Scientist: We start from a 72-residue minibinder against a DUF6318 domain-containing protein from Aeromicrobium.

The target is: MRKVIAGVALLLTLSACGEDGTDTAPTAPASSEPAAVEQPSDPAEKPTRPEPEQTAEGAEAYTDYVIRMLAYTLATPDRESILDEARGECAPCATVAQTGMGLGDEVYAYSGPLTIDIEDAEVTDDTATVRASFRAPSAQILDPQTNVVSGEFPAESSEFDYHLQWVDGSWKVRTWTLPGQAP

The starting binder is: RLEGYRREDVREVRVRPKGTDEPFEEVKVSLGPLAFSLQPASLLDYELEVTFSDGHVEVLTAEELLRVPPRR

The predicted pose of the binder on its target:
Amino acid sequence: MRKVIAGVALLLTLSACGEDGTDTAPTAPASSEPAAVEQPSDPAEKPTRPEPEQTAEGAEAYTDYVIRMLAYTLATPDRESILDEARGECAPCATVAQTGMGLGDEVYAYSGPLTIDIEDAEVTDDTATVRASFRAPSAQILDPQTNVVSGEFPAESSEFDYHLQWVDGSWKVRTWTLPGQAP
Amino acid sequence: RLEGYRREDVREVRVRPKGTDEPFEEVKVSLGPLAFSLQPASLLDYELEVTFSDGHVEVLTAEELLRVPPRR
Repeated sequence: MRKVIAGVALLLTLSACGEDGTDTAPTAPASSEPAAVEQPSDPAEKPTRPEPEQTAEGAEAYTDYVIRMLAYTLATPDRESILDEARGECAPCATVAQTGMGLGDEVYAYSGPLTIDIEDAEVTDDTATVRASFRAPSAQILDPQTNVVSGEFPAESSEFDYHLQWVDGSWKVRTWTLPGQAP
Repeated sequence: RLEGYRREDVREVRVRPKGTDEPFEEVKVSLGPLAFSLQPASLLDYELEVTFSDGHVEVLTAEELLRVPPRR
């Protein structure tokens, strides 16, 4: 029944979804998915933590946020905000925060947005493993006080397993590993 | 012993578990700023055999590799 698409005049009138109460070949049922939080396109703009949800979809949204927070930690002088995401001694979180990856006070000035691809998420009780890849555009190494550029890197991509724990109503990151490795 | 080397000089990385005599095995290590920052976390339990473009080889920890400047 392909020609039925034109019958969408329901959007103008009053479908069960908004109005009609009910019984037709309804459109979608009442939406049950939380609205995804829109993330900033600029890696130097602080991402927004998604509303927590103990589901595969919630773990996926949280992992997307963590990857953006890691790039943000490299793109700005704010080395410490990523530590709010750590479960216990997330050693890699502390390492990224403390060393600035050899940058000192310099930052990576990315030439554009990240692309993040969540490939798989498995939630088991209060843990999750999320496989994700990212592509980061080229970046300059920049002194944020003087705007002097001291180097640059080409675009890059990589893939990791992110190991999460559900704690006190939200996800935290314990660590990340190469794909297929245990935490 | 790393003075003068930069991450852009790295040609190959091999790894083995710390405290073992296992042979080093080649691994694809991204040297870009974001992936490089993340990889040492997954490699904390490994020794890294790093070969530079001039043929120099060092065995490093993940933390030591993190301290290698990106350029210049």

How does it sit?

Colleague: It has no settled position on the target. All structures and outcomes here are computed predictions, not measurements.

Scientist: Take Leu31Arg+Leu66Tyr, in a binder loop and the second helix, where neither leucine has a defined contact. True or false: mutant and parent are predicted to bind about equally?

Colleague: False; the mutant is predicted to bind worse. It also fails to settle, so contacts offer no explanation.

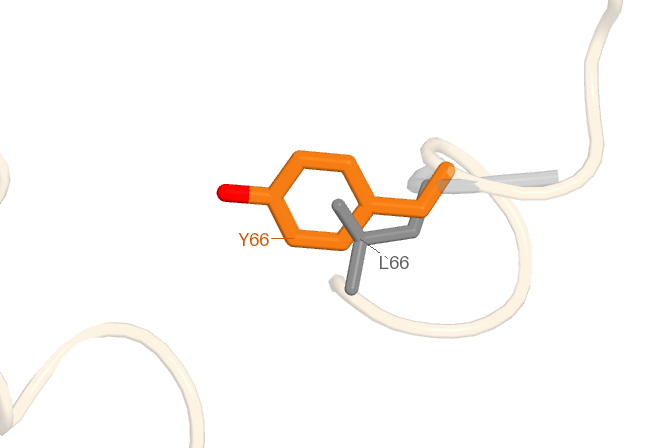
Leu66Tyr, with the old binder laid onto the new pose, has no target residue near enough to draw; close-ups show old side chains gray, new ones orange and target residues blue. Each close-up shows one of several predicted models, with close polar atoms joined by dashes; the text goes by what most predictions agree on, which may be fewer bonds.

Scientist: Does Val29Ile+Ser42Ala, in a loop and the first helix, impair binding? Neither position has a known partner.

Colleague: No, predicted binding improves greatly, and this becomes the parent sequence. Ala42 packs against the target's Phe160, Trp176 and Thr177, while Ile29 makes no consistent contact. Losing a hydroxyl may suit that aromatic patch, and alanine favors helices, but neither mutation is tested alone.

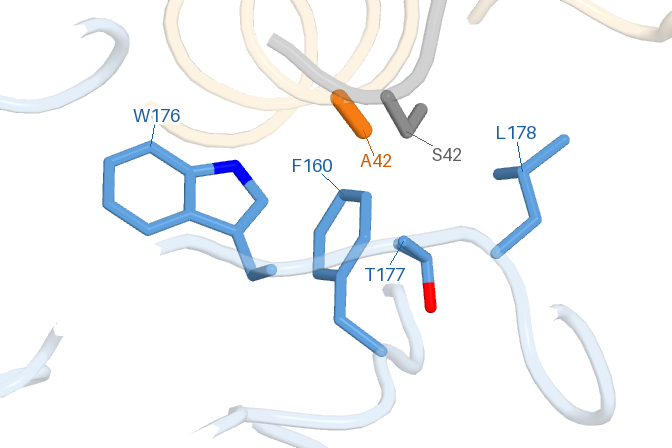
Ser42Ala beside target Phe160, Trp176, Thr177 and Leu178.

Scientist: Phe36, in the first helix, only grazes target Glu156. What affinity change is expected for Phe36Ile?

Colleague: A large predicted decrease, with no reliable placement left. So slight a contact doesn't explain that. Perhaps the ring supports the binder's own structure.

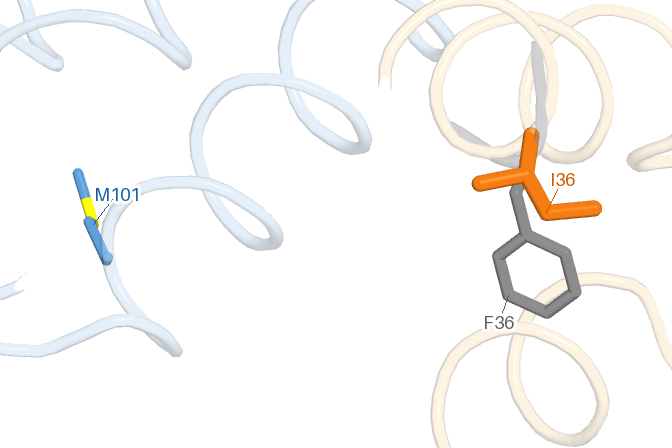
Phe36Ile near target Met101.

Scientist: In that helix, Pro33 rests on target Tyr108 and Phe153. Leu34 meets target Leu70, Ala71 and Phe134, and its backbone hydrogen-bonds to Glu156. Would Pro33Phe+Leu34His help or hurt?

Colleague: Hurt, badly, in the prediction, and the pose becomes uncertain. Phenylalanine may crowd the target's rings, or polar histidine may suit the greasy site poorly.

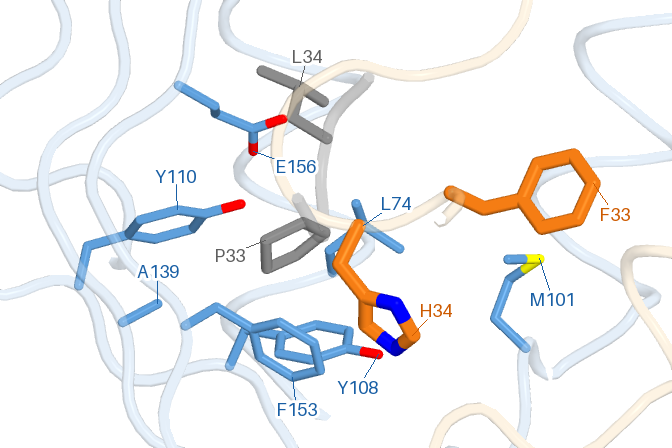
Pro33Phe+Leu34His laid onto the parent's pose, near target Leu74, Tyr108, Tyr110, Phe153 and Glu156.

Scientist: Loop residue Leu31 brushes target Phe153. Leu38, in the first helix, lies against target Leu70, Phe134, Phe160 and Trp176, with a backbone hydrogen bond to that tryptophan. Would you expect Leu31Glu+Leu38His to help engagement?

Colleague: No, it is predicted to hinder it severely, leaving no dependable pose. Histidine in such a hydrophobic pocket is a plausible cause, though the new charge at 31 could contribute.

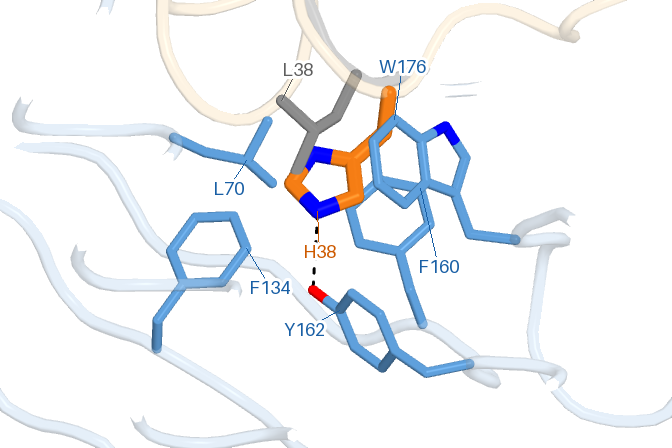
Leu38His among target Leu70, Phe134, Phe160, Tyr162 and Trp176.

Scientist: Ala42 sits on target Phe160, Trp176 and Thr177. Suppose I claim Ala42Leu and the parent bind about equally?

Colleague: False; the mutant is predicted to bind far worse and no longer docks convincingly. Leucine is hydrophobic too, so the likely problem is size: the helix seems to lie too close for much more than a methyl group.

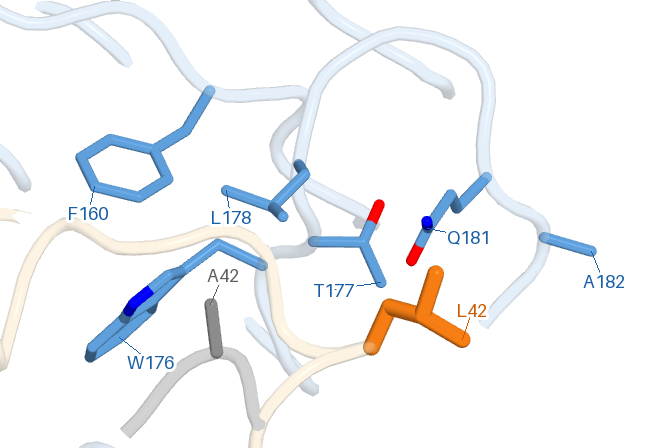
Ala42Leu laid onto the parent's pose, near target Phe160, Trp176, Thr177 and Leu178.

Scientist: Ser37, also in the first helix, lightly touches target Leu74 and Val96. Does Ser37Phe impair binding?

Colleague: Yes, predicted binding is impaired. The ring does pack against target Leu74, Thr99 and Tyr108, but no longer meets Val96. Its bulk may keep the helix from seating well.

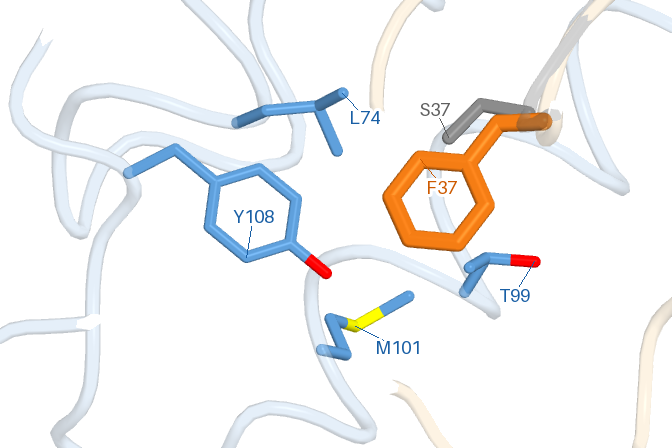
Ser37Phe beside target Leu74, Thr99, Met101 and Tyr108.

Scientist: What affinity change do you expect from Ser37Thr+Glu63Asp? Ser37 has those same light contacts, and Glu63, in the second helix, has no regular partner.

Colleague: A large predicted increase, so both enter the parent sequence. Thr37 nestles against target Leu74, Val96 and Thr99, Asp63 grazes Thr95, and binder Gln39 gains a hydrogen bond to target Ser158. Threonine's extra methyl plausibly fills a small hollow, although the two mutations can't be credited separately.

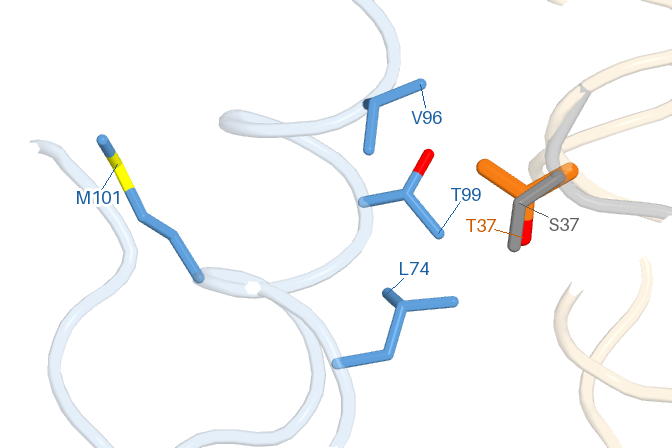
Ser37Thr beside target Leu74, Val96, Thr99 and Met101.

Scientist: Val10 is in a loop with no lasting target contact. Would Val10Ile help or hurt?

Colleague: Help, according to the prediction, and it is carried forward. Ile10 has no lasting contact either, but binder Arg72 now packs against target Ser150. The benefit is presumably indirect, and the contacts don't show how it arises.

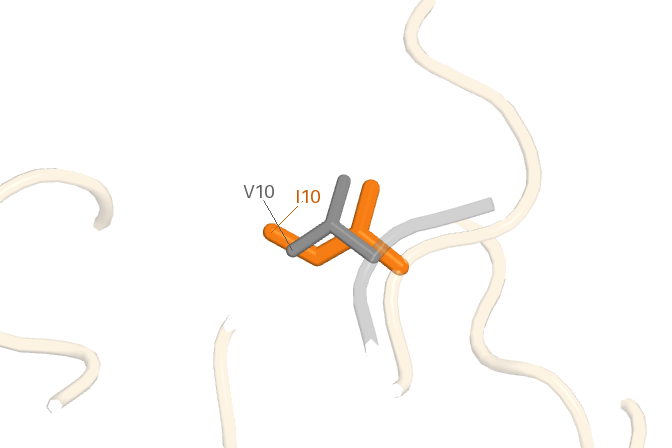
Val10Ile, with no target residue near enough to draw.

Scientist: Would you expect Pro33Leu+Leu38Gln to help engagement? Pro33 lies on target Tyr108 and Phe153, and Leu38 in the pocket of Leu70, Phe134, Phe160 and Trp176.

Colleague: No, modelled engagement suffers greatly and the binder loses its defined position. Like histidine, glutamine would bring polar atoms into that pocket, while losing proline may loosen the helix's start. Either could be responsible.

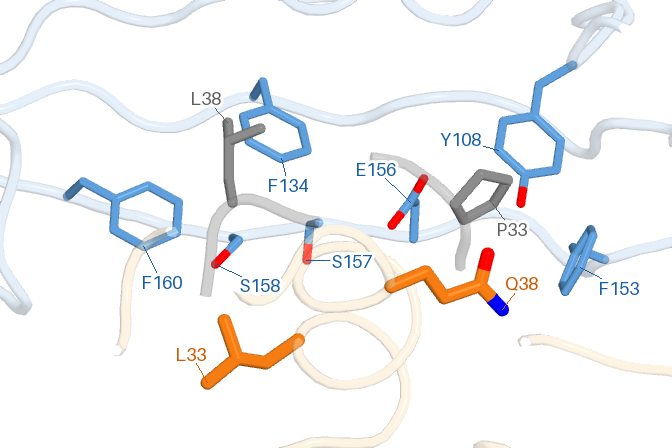
Pro33Leu+Leu38Gln laid onto the parent's pose, near target Tyr108, Phe134, Phe153 and Phe160.

Scientist: Loop residue Glu22 has no steady partner, and Asp63 skims target Thr95. True or false: Glu22Ala+Asp63Arg binds about as well as the parent?

Colleague: True, about equally in the prediction, so the parent stays. Ala22 remains unengaged, and Arg63 brushes target Thr95 and Gln98. Binder Leu34 picks up target Leu70, while binder Arg72 loses its salt bridge to Glu106 and hydrogen bond to Ser150. Position 63 seems peripheral enough to tolerate a charge reversal.

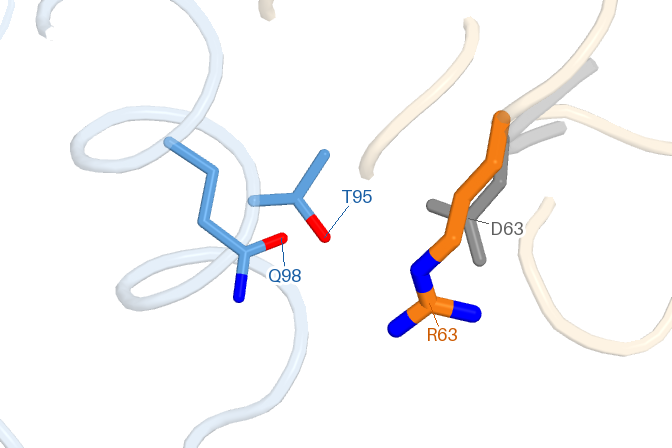
Asp63Arg beside target Thr95 and Gln98.

Scientist: Leu34 packs against target Ala71 and Phe134, its backbone bonded to Glu156. Tyr46, in the second strand, hydrogen-bonds to target Gln181. Does Leu34Arg+Tyr46His impair binding?

Colleague: Yes, predicted binding is heavily impaired, and no clear pose survives. Burying arginine's charge at a hydrophobic site would be costly, and the shorter histidine might not reach Gln181.

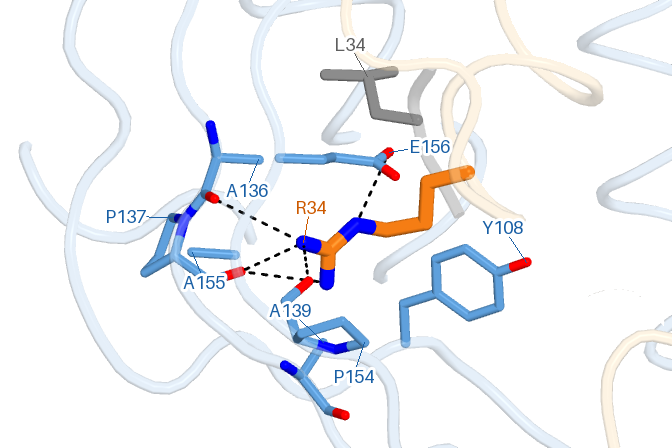
Leu34Arg near target Tyr108, Ala136, Ala139 and Glu156.

Scientist: Ser30, in a loop, just reaches target Glu156 and Ser157, and Asp63 just reaches Thr95. What is the expected affinity change for Ser30Asn+Asp63Arg?

Colleague: None to speak of is predicted, and neither mutation is kept. Asn30 hydrogen-bonds to the backbone of target Ser157, and Arg63 to Thr95, while binder Arg72 stops packing on Ser150. Bonds at the rim may gain little because water competes for them.

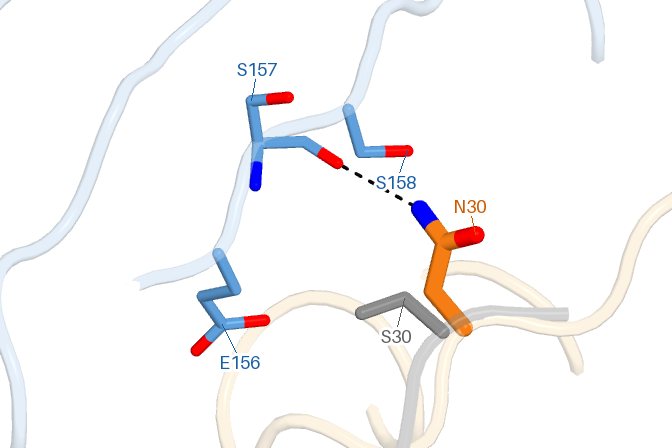
Ser30Asn beside target Glu156, Ser157 and Ser158.

Scientist: Phe36 grazes target Glu156. The binder's terminal Arg72 forms a salt bridge with target Glu106, packs on Ile141 and Ser150, and hydrogen-bonds to Ser150. Would Phe36Leu+Arg72Leu help or hurt?

Colleague: It is predicted to hurt a great deal. Neither leucine holds a target contact, and binder Leu44 leaves target Ala91 and Pro92, although Leu34 gains Leu70. I suspect position 36, since Phe36Ile alone is damaging and another mutant loses Arg72's polar bonds without net cost. This pair can't settle it.

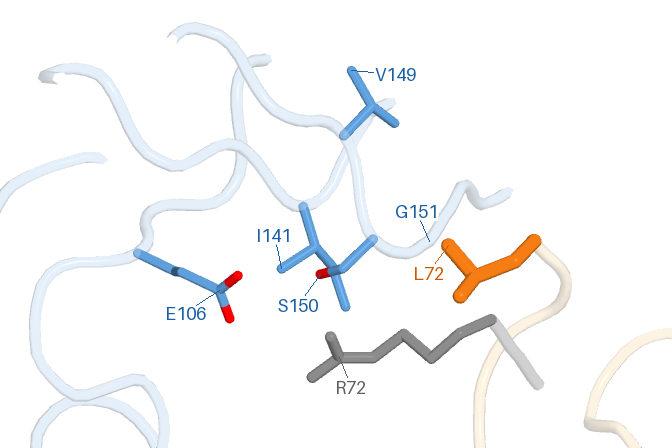
Arg72Leu near target Glu106, Ile141 and Ser150.

Scientist: Leu60, in the third strand, has no persistent target contact. Would you expect Leu60Val to help engagement?

Colleague: No, it is predicted to hinder it. Val60 also stays off the target. Binder Ser30 gains a hydrogen bond to target Glu156, and binder Arg72 loses its packing on Ser150. Those shifts explain little; the smaller side chain may weaken the binder's internal packing.

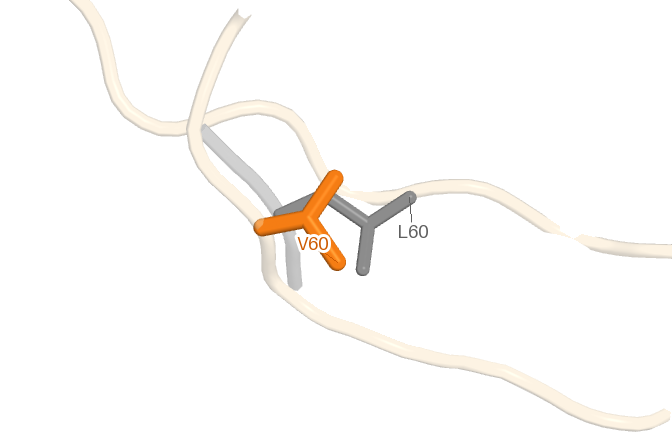
Leu60Val, with no target residue near enough to draw.

Scientist: Leu34 rests on target Ala71 and Phe134 with its backbone bond to Glu156, and Thr37 on target Leu74, Val96 and Thr99. True or false: Leu34Pro+Thr37Leu and the parent bind about equally?

Colleague: False; the mutant is predicted to bind far worse and finds no firm placement. Proline lacks the backbone NH that could bond to Glu156, and leucine may overfill the space at 37, as phenylalanine seems to.

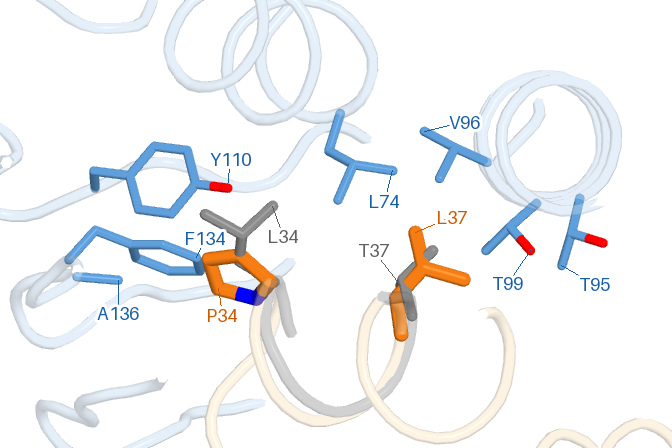
Leu34Pro+Thr37Leu near target Leu74, Val96, Thr99 and Phe134.

Scientist: Which design comes out best overall?

Colleague: The one carrying Val10Ile+Val29Ile+Ser37Thr+Ser42Ala+Glu63Asp. It has a confidently modelled interface and is predicted to bind far better than the start.

Its sequence is: RLEGYRREDIREVRVRPKGTDEPFEEVKISLGPLAFTLQPAALLDYELEVTFSDGHVEVLTADELLRVPPRR

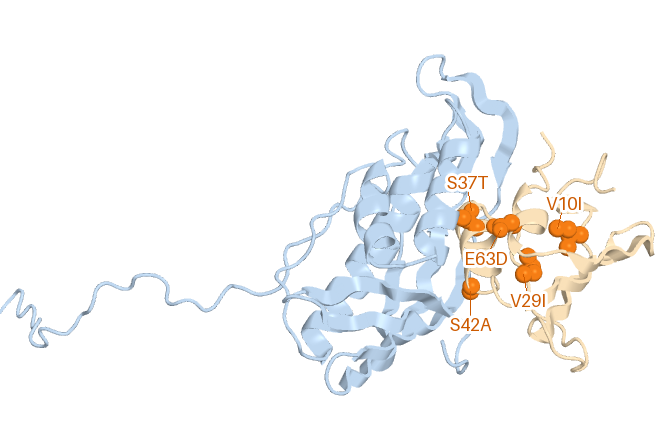
The final complex, with the target pale blue, the binder pale orange and side chains that differ from the start as orange spheres.

Scientist: So what does this target want from a binder?

Colleague: The predictions favor a short helix seated closely on a hydrophobic surface. Binder Pro33 meets target Tyr108 and Phe153, Leu34 meets Ala71 and Phe134, and Leu38 fills the pocket of Leu70, Phe134, Phe160 and Trp176. Every mutant altering these fares far worse, though always with paired mutations. Small side chains suit the tight spots: threonine at 37, against target Leu74, Val96 and Thr99, and alanine at 41 and 42, against Trp176.

Hydrogen bonds accompany that packing, from the binder's backbone at 34 and 35 to target Glu156, from Gln39 to Ser158 and from Tyr46 to Gln181. Binder positions 22, 30 and 63 look tolerant, whereas Ile10, Phe36 and Leu60 are worth keeping despite little or no target contact. The predictions argue against bulk at 37 and 42, polar or charged side chains at 34 and 38, and proline at 34.